# Substitutions in a nanobody directed at UPF0102 protein COC03_04570

The target was UPF0102 protein COC03_04570 from Alphaproteobacteria.

Target sequence: MNKATRRQTRKQTRKQAEQRGRRAETFAAWFLRLKGYRILEIRQKTPHGEIDLIAMKGNILAIVEVKRRPTLALAQEALHNADLSRIEEAAYHYQAKHTKWDNKTIRFDAVFAAKGLRIKHVKDAWRGY

Starting nanobody, numbered sequentially along the chain: EVQLVESGGGLVQPGGSLTLSCAASGFTFSNYIMAWYRQAPGKKRELVAGVLPGGVAFYMDSVKGRFTISRDNAKNSVYLQMNSLRAEDTAVYYCAALHLAGPDPGSDYWGQGTLVTVSS

Co-folded model of the target and the binder:
């Protein structure tokens, strides 16, 4: 296999992984929508990094990490290693720039997606770690 | 005028089966997630299952493996096949359409509901 073929295969694998991630975030948004959340942002960029989903229900501004793995257990393990400090900084930056949300309580949630269209929303996900 | 008309509710014994149908009109069906919700007496309305325009389905754990949601985009219809029914499935079942493009509360549509009673 020549060098050009190796580069093309690696590029296709990255593109497929990015598309699966975007599909997982889209599915997570639809799942939250079905649960009564208003979806405010998908893949929101901030100086502190990207927030996967921002959603609102009642007095809650949910900052949502989406993890997709072959199993729910692996997806939950992936959250355990996430940098909550970065996510907190990104969330407070977002709230500061959108003053109409000043009175909302920020909650850090997760949505876990796995093979077979398994999906689970966990409220306040870092409190259990 | 937007209409979501549910049908197929009724009385069924535990372990039985029932198919709910929802006929939609007055909006572009392929732009909406279709879903079934249910409300038992004294309880809040809860999601049962949802289906995207492409046929990808979501189920709550309480019904997974027993219920199947599907849609027919050519007939603007959504269905809920309910098998292995239990007493706790007794509720009014509502068809809902949620806009694909985003969370605009003014674009969500609801049917009037159809009663399902699971009783001996």
């Amino acid at each position: 296999m020549n060098k050009a073929t190796r580069r093309q295969t690696r590029k296709q694998t990255r593109k497929q992984a990015e598309q699966r991630g975007r599909r997982a975030e889209t599915f997570a948004a639809w799942f939250l929508r079905l649960k009564g959340y208003r979806i405010l942002e998908i893949r929101q960029k901030t100086p502190h990094g990207e927030i996967d989903l921002i959603a609102m229900k009642g007095n809650i501004l949910a900052i949502v990490e989406v993890k997709r793995r072959p199993t729910l257990a692996l997806a939950q393990e992936a959250l355990h290693n996430a940098d909550l400090s970065r996510i907190e900084e990104a969330a407070y930056h977002y709230q500061a720039k959108h003053t109409k949300w000043d009175n909302k309580t920020i909650r850090f949630d997760a949505v876990f997606a796995a093979k077979g269209l398994r999906i689970k929303h966990v409220k306040d996900a870092w409190r259990g770690y | 005028e937007v209409q979501l008309v549910e049908s197929g509710g009724g009385l069924v014994q535990p372990g039985g089966s029932l198919t709910l149908s929802c006929a939609a009109s007055g909006f572009t069906f392929s732009n909406y997630i279709m879903a079934w919700y249910r409300q038992a007496p004294g309880k809040k309305r809860e999601l049962v299952a949802g289906v995207l325009p492409g046929g990808v389905a979501f189920y709550m754990d309480s019904v997974k493996g027993r219920f199947t949601i599907s849609r027919d985009n050519a007939k603007n219809s959504v269905y809920l096949q309910m098998n292995s029914l239990r007493a706790e499935d007794t509720a009014v079942y509502y068809c809902a359409a949620l806009h694909l493009a985003g969370p605009d509360p003014g674009s969500d549509y609801w049917g009037q509901g159809t009663l399902v009673t699971v009783s001996s």

None of these binders was made or assayed, and all structures and binding effects were computed.

## Round 1: G50I+L52W

The predicted outcome of G50I+L52W was a large loss of binding relative to the starting design, which remained the reference. In CDR2, G50 had grazed target L34, and L52 had rested against target F27 and W30. The variant could not be placed reliably, possibly because the larger side chains crowded this helix.

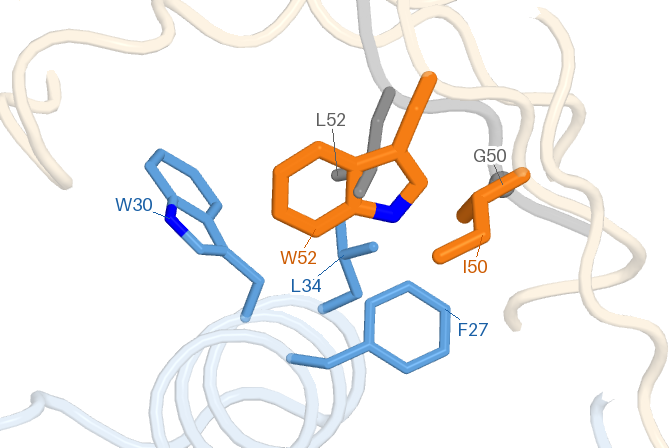
G50I+L52W beside target F27, W30 and L34, with old side chains gray, new ones orange and target residues blue. Only one of the repeated predictions is pictured each time, with dashes for its possible hydrogen bonds; a bond that most other predictions lack is treated as absent in the text.

## Round 2: V56S+D104R

Against the target, V56S+D104R was predicted to perform better, and it became the reference. S56 in CDR2 kept valine's contact with target L117, which binder L52 and F58 now also reached. In CDR3, D104 had brushed target R33, whereas R104 had no persistent partner. Binder L100 gained a backbone hydrogen bond to target W30, although some packing against target F27, L34 and R38 was lost. Neither substitution could be credited alone.

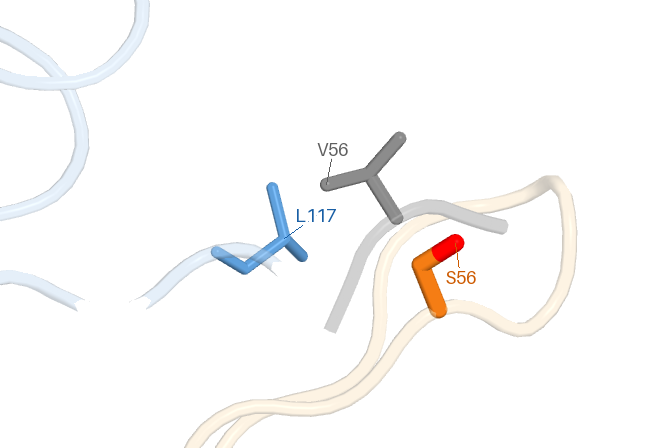
V56S beside target L117.

## Round 3: S56L+G102D

Introducing S56L+G102D brought a steep decline in predicted binding. S56 had lain against target L117, and G102 in CDR3 had skimmed target R33. Without a dependable model of the complex, the effects of added bulk and negative charge remained unresolved.

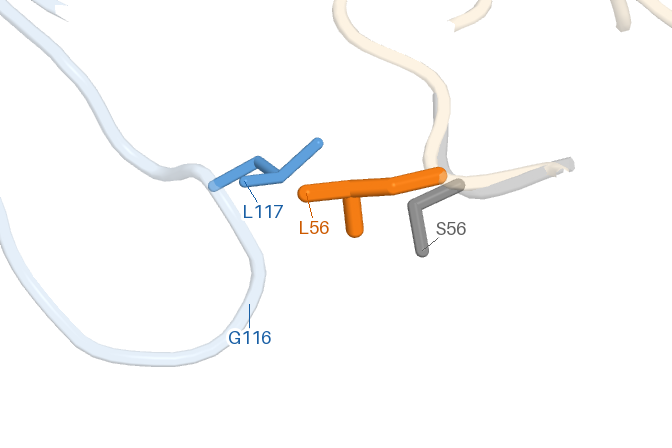
S56L overlaid on the reference pose, near target G116 and L117.

## Round 4: L98I

The L98I variant was expected to bind more avidly than the reference and was carried forward. Like leucine, isoleucine at this CDR3 position packed against target R33 and L34. Further along the loop, P103 gained a main-chain hydrogen bond with target I39, the R104 backbone bonded to target R33, and P105 met target G36. Branching closer to the backbone may have favored a better-fitting loop shape.

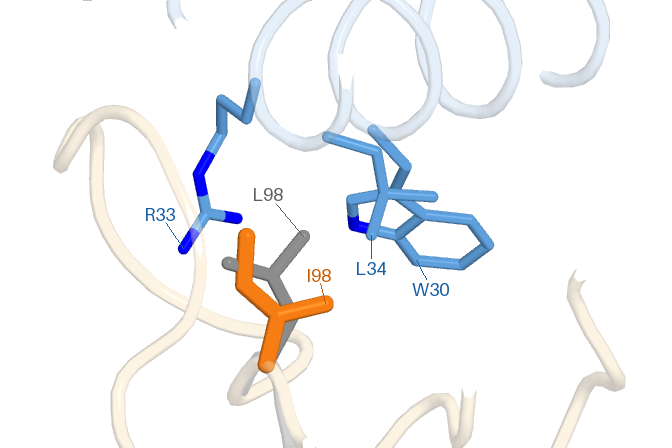
L98I among target W30, R33 and L34.

## Round 5: S56R+H99T

The computed result of S56R+H99T was a large loss of binding. R56 still contacted target L117, and T99 in CDR3 kept the backbone bond to target R33. However, binder L100 and P103 lost their bonds to target W30 and I39, and binder P105 left target G36. A salt bridge gained between binder D108 and target R33 apparently did not compensate.

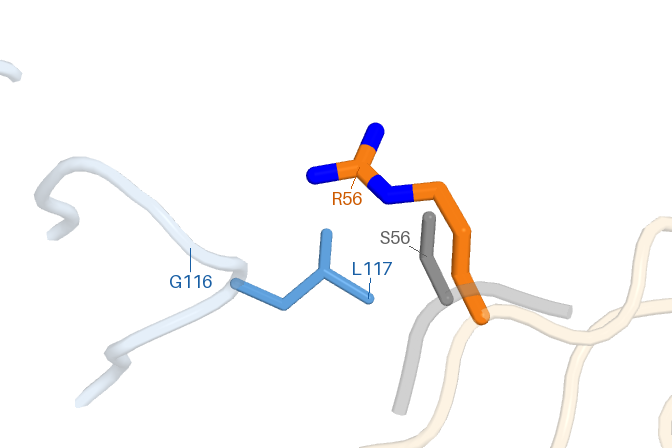
S56R near target G116 and L117.

## Round 6: G102E+P105W

In the predictions, G102E+P105W performed far worse than the reference. E102 retained glycine's backbone bond to target R33. Whereas P105 had nestled against target G36, Y37 and R38, the bulky W105 only grazed target R33. Binder P103 lost its bond with target I39 and moved against target A29 and W30, suggesting a displaced CDR3.

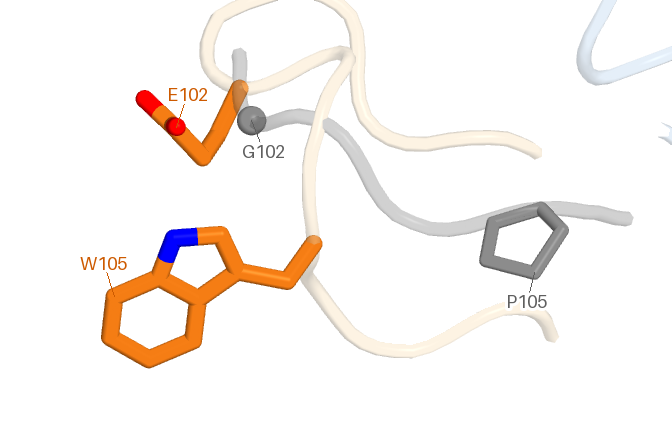
G102E+P105W, with the reference binder overlaid on the variant's pose.

## Round 7: A57L+L100P

With A57L+L100P introduced, predicted binding fell sharply, and no trustworthy pose emerged. A57 in CDR2 had lightly touched target G116 and L117, while L100 had both packed against target W30 and bonded to it through the backbone. Proline's constrained ring may have disturbed that geometry, although crowding by L57 was also possible.

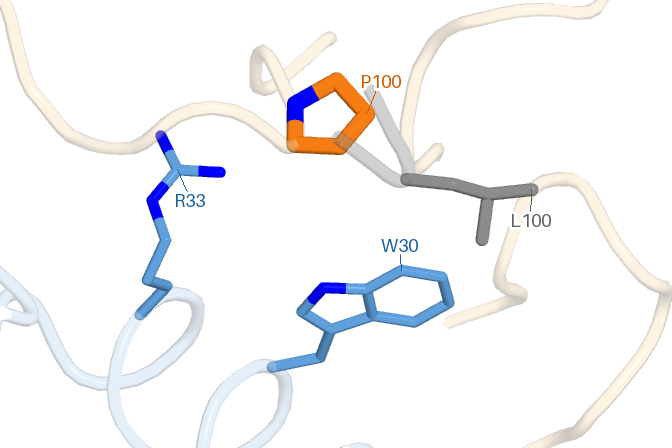
L100P beside target W30 and R33.

## Round 8: R104F

The R104F variant was expected to bind far less avidly than the reference. Position 104 exchanged its backbone bond to target R33 for packing against target I39, L40 and E41. Binder L100, G102 and P103 lost backbone bonds to target W30, R33 and I39, respectively. The hydrophobic ring seemed to have found a new site at the expense of the loop's hydrogen bonds.

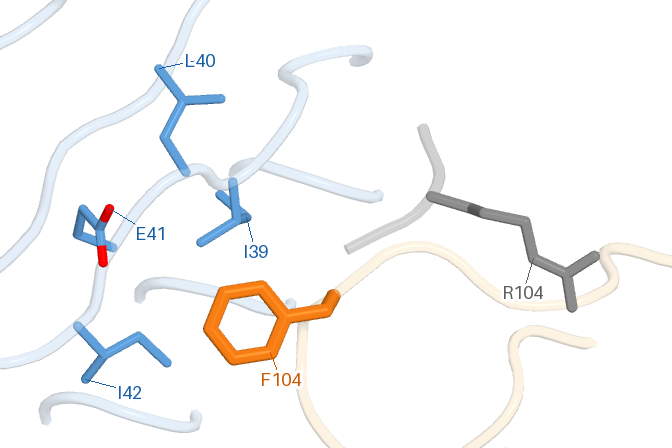
R104F near target I39, L40, E41 and I42, with the reference binder overlaid on the variant's pose.

## Round 9: R104Y+S107P

The predicted outcome of R104Y+S107P was a large gain in binding, and this variant became the reference. Y104 kept the backbone bond to target R33 that phenylalanine had lost. S107, also in CDR3, had brushed target L34, whereas P107 made no lasting contact. These contacts did not explain the gain. Proline may have stiffened the loop, but neither substitution was examined alone.

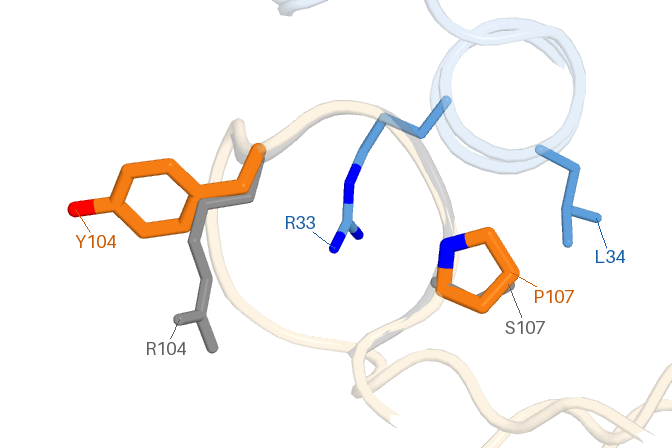
R104Y+S107P near target R33 and L34.

## Round 10: I33R+F58W

Against the target, I33R+F58W was predicted to fare far worse than the reference, and its placement was uncertain. Binder I33 in CDR1 had contacted target W30, while F58 in CDR2 had covered target F27, F31, L34 and L117. Either a charge or a larger ring could have disrupted this hydrophobic fit.

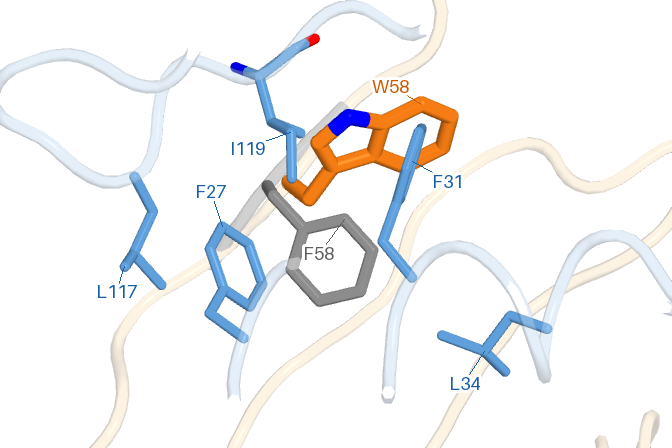
F58W overlaid on the reference pose, among target F27, F31, L34, L117 and I119.

## Round 11: L52F

Introducing L52F lowered predicted binding. Phenylalanine kept leucine's contacts with target W30 and L117 and also reached target F27. The contacts alone did not account for the decline, although the rigid ring may have fitted less comfortably.

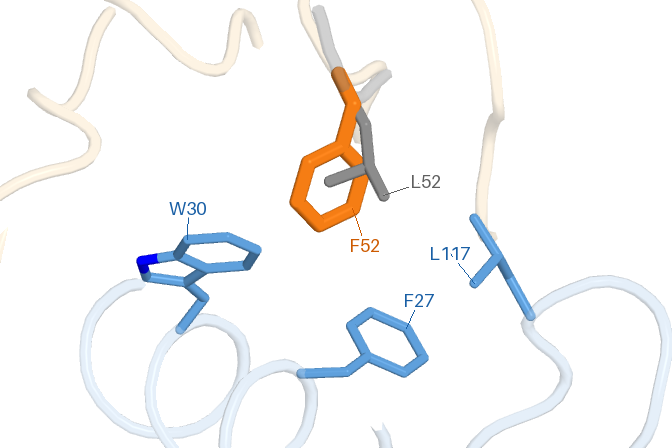
L52F among target F27, W30 and L117.

## Round 12: S56N

The S56N variant was expected to bind about as well as the reference, and serine was retained. Both residues lay against target L117, suggesting that either small polar side chain suited the position.

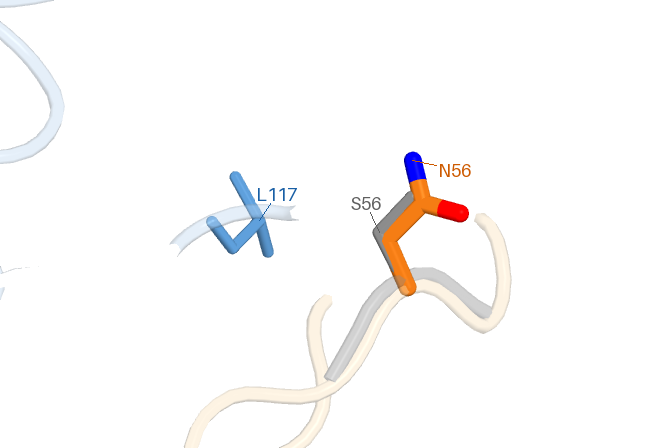
S56N beside target L117.

## Round 13: I33N+F58Y

The modelled consequence of I33N+F58Y was a large loss of binding, with no reliable bound arrangement. Both substitutions added polar groups where the binder had met hydrophobic surface, I33 at target W30 and F58 around target F27 and F31. Burying an amide or hydroxyl without a partner may have been costly.

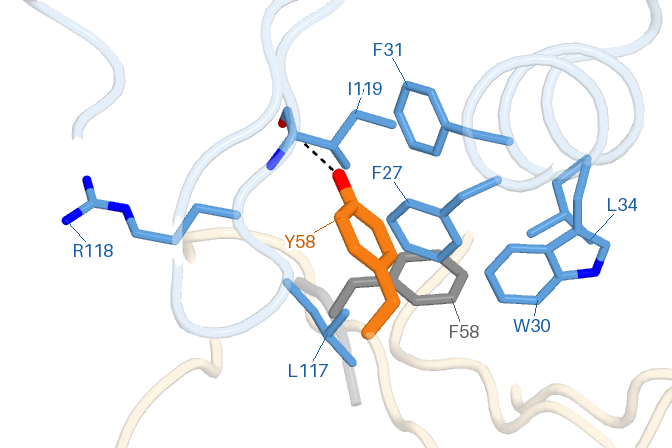
F58Y among target residues including F27, F31, L34 and L117.

## Round 14: L52V

In the predictions, L52V performed worse than the reference. The shorter valine no longer held leucine's contacts with target W30 and L117, and the separation of binder K64 from the like-charged target R118 did not offset this. Together with L52F, the result suggested that leucine had a suitable size and shape.

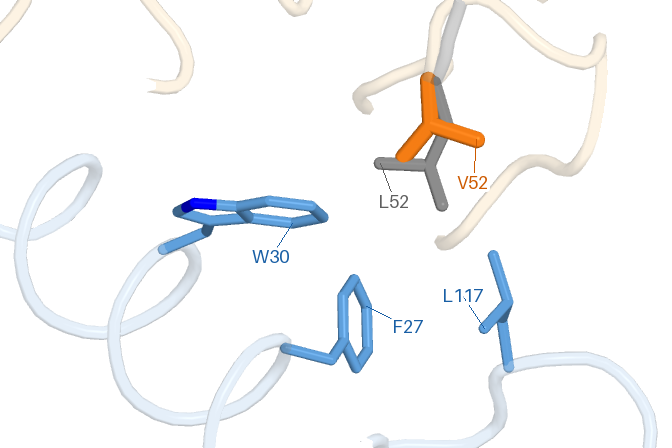
L52V near target F27, W30 and L117.

## Round 15: Y104M+P105L

Introducing Y104M+P105L gave a decline in computed binding. M104 took over the main-chain bond and packing with target I39 from binder P103, while L105 took over the backbone bond to target R33 from position 104. Of proline's partners, target G36, Y37 and R38, leucine kept only R38. The loop appeared to have slipped by one residue.

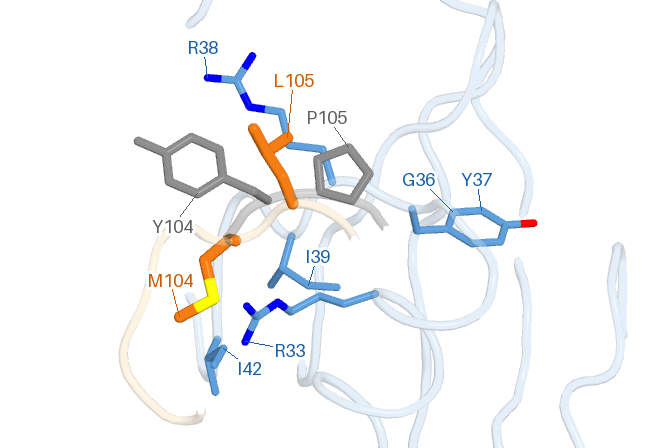
Y104M+P105L near target R33, G36, Y37, R38 and I39.

## Round 16: L100R+G106S

The L100R+G106S variant was expected to bind much less avidly than the reference. R100 preserved the packing and backbone bond with target W30 but lost the bond to target R33. S106 also lost the main-chain bond that glycine had made with that arginine. The loop may have needed glycine's conformational freedom, though the added charge could also have mattered.

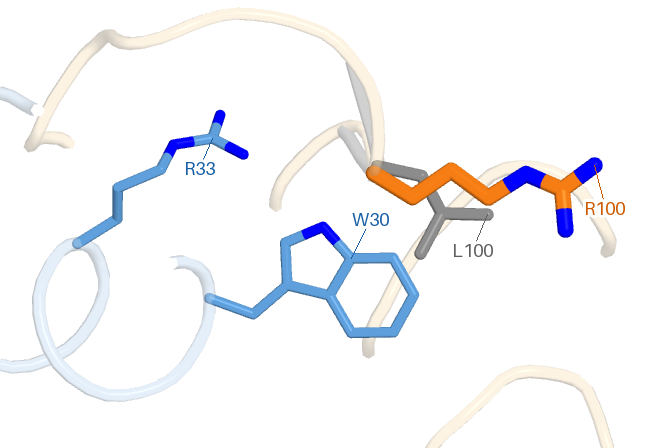
L100R beside target W30 and R33.

## Round 17: I98L+G102L

The predicted outcome of I98L+G102L was no real change in binding, so the reference stood. L98 kept the contacts with target R33 and L34 and added target W30. L102 preserved the backbone bond to target R33, while binder L100 lost its own. Since isoleucine had earlier outperformed leucine at 98, either L102 compensated or that preference had faded in the altered loop.

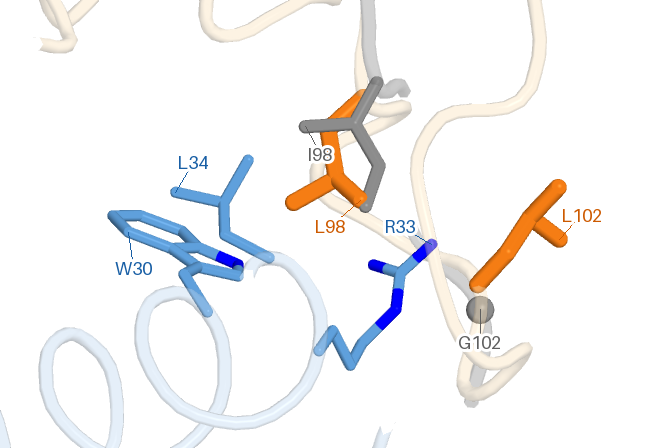
I98L+G102L near target W30, R33 and L34.

## The final design and what the target favored

The best design came from round 9. It carried V56S+L98I+D104Y+S107P and was predicted to bind far better than the starting nanobody, with a confidently modelled interface.

Final sequence: EVQLVESGGGLVQPGGSLTLSCAASGFTFSNYIMAWYRQAPGKKRELVAGVLPGGSAFYMDSVKGRFTISRDNAKNSVYLQMNSLRAEDTAVYYCAAIHLAGPYPGPDYWGQGTLVTVSS

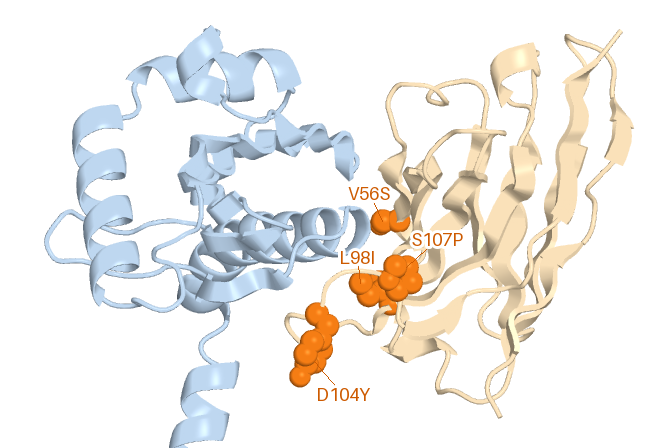
The final complex, with the target pale blue, the binder pale orange and side chains that differ from the start as orange spheres.

The predictions favored closely fitted hydrophobic side chains over the target's helical F27, W30, F31 and L34 and the neighboring L117. Binder I33, L52, F58, I98 and L100 supplied these, supported by framework Y37, L47 and M60. Leucine was preferred at 52, isoleucine had the advantage at 98 when compared alone, and serine or asparagine served at 56.

They also favored a CDR3 whose backbone could bond to target W30, I39 and especially R33, as it did with P103, Y104, P105, G106 and P107 in place. Extra packing did not appear to repay the loss of those bonds. The clearest substitutions to avoid were phenylalanine at 104 and phenylalanine or valine at 52. Polar residues at binder 33, bulk at 50 or 56, larger aromatics at 58, acids at 102 and replacements of L100, P105 or G106 were also disfavored, but only in pairs that left the responsible substitution uncertain.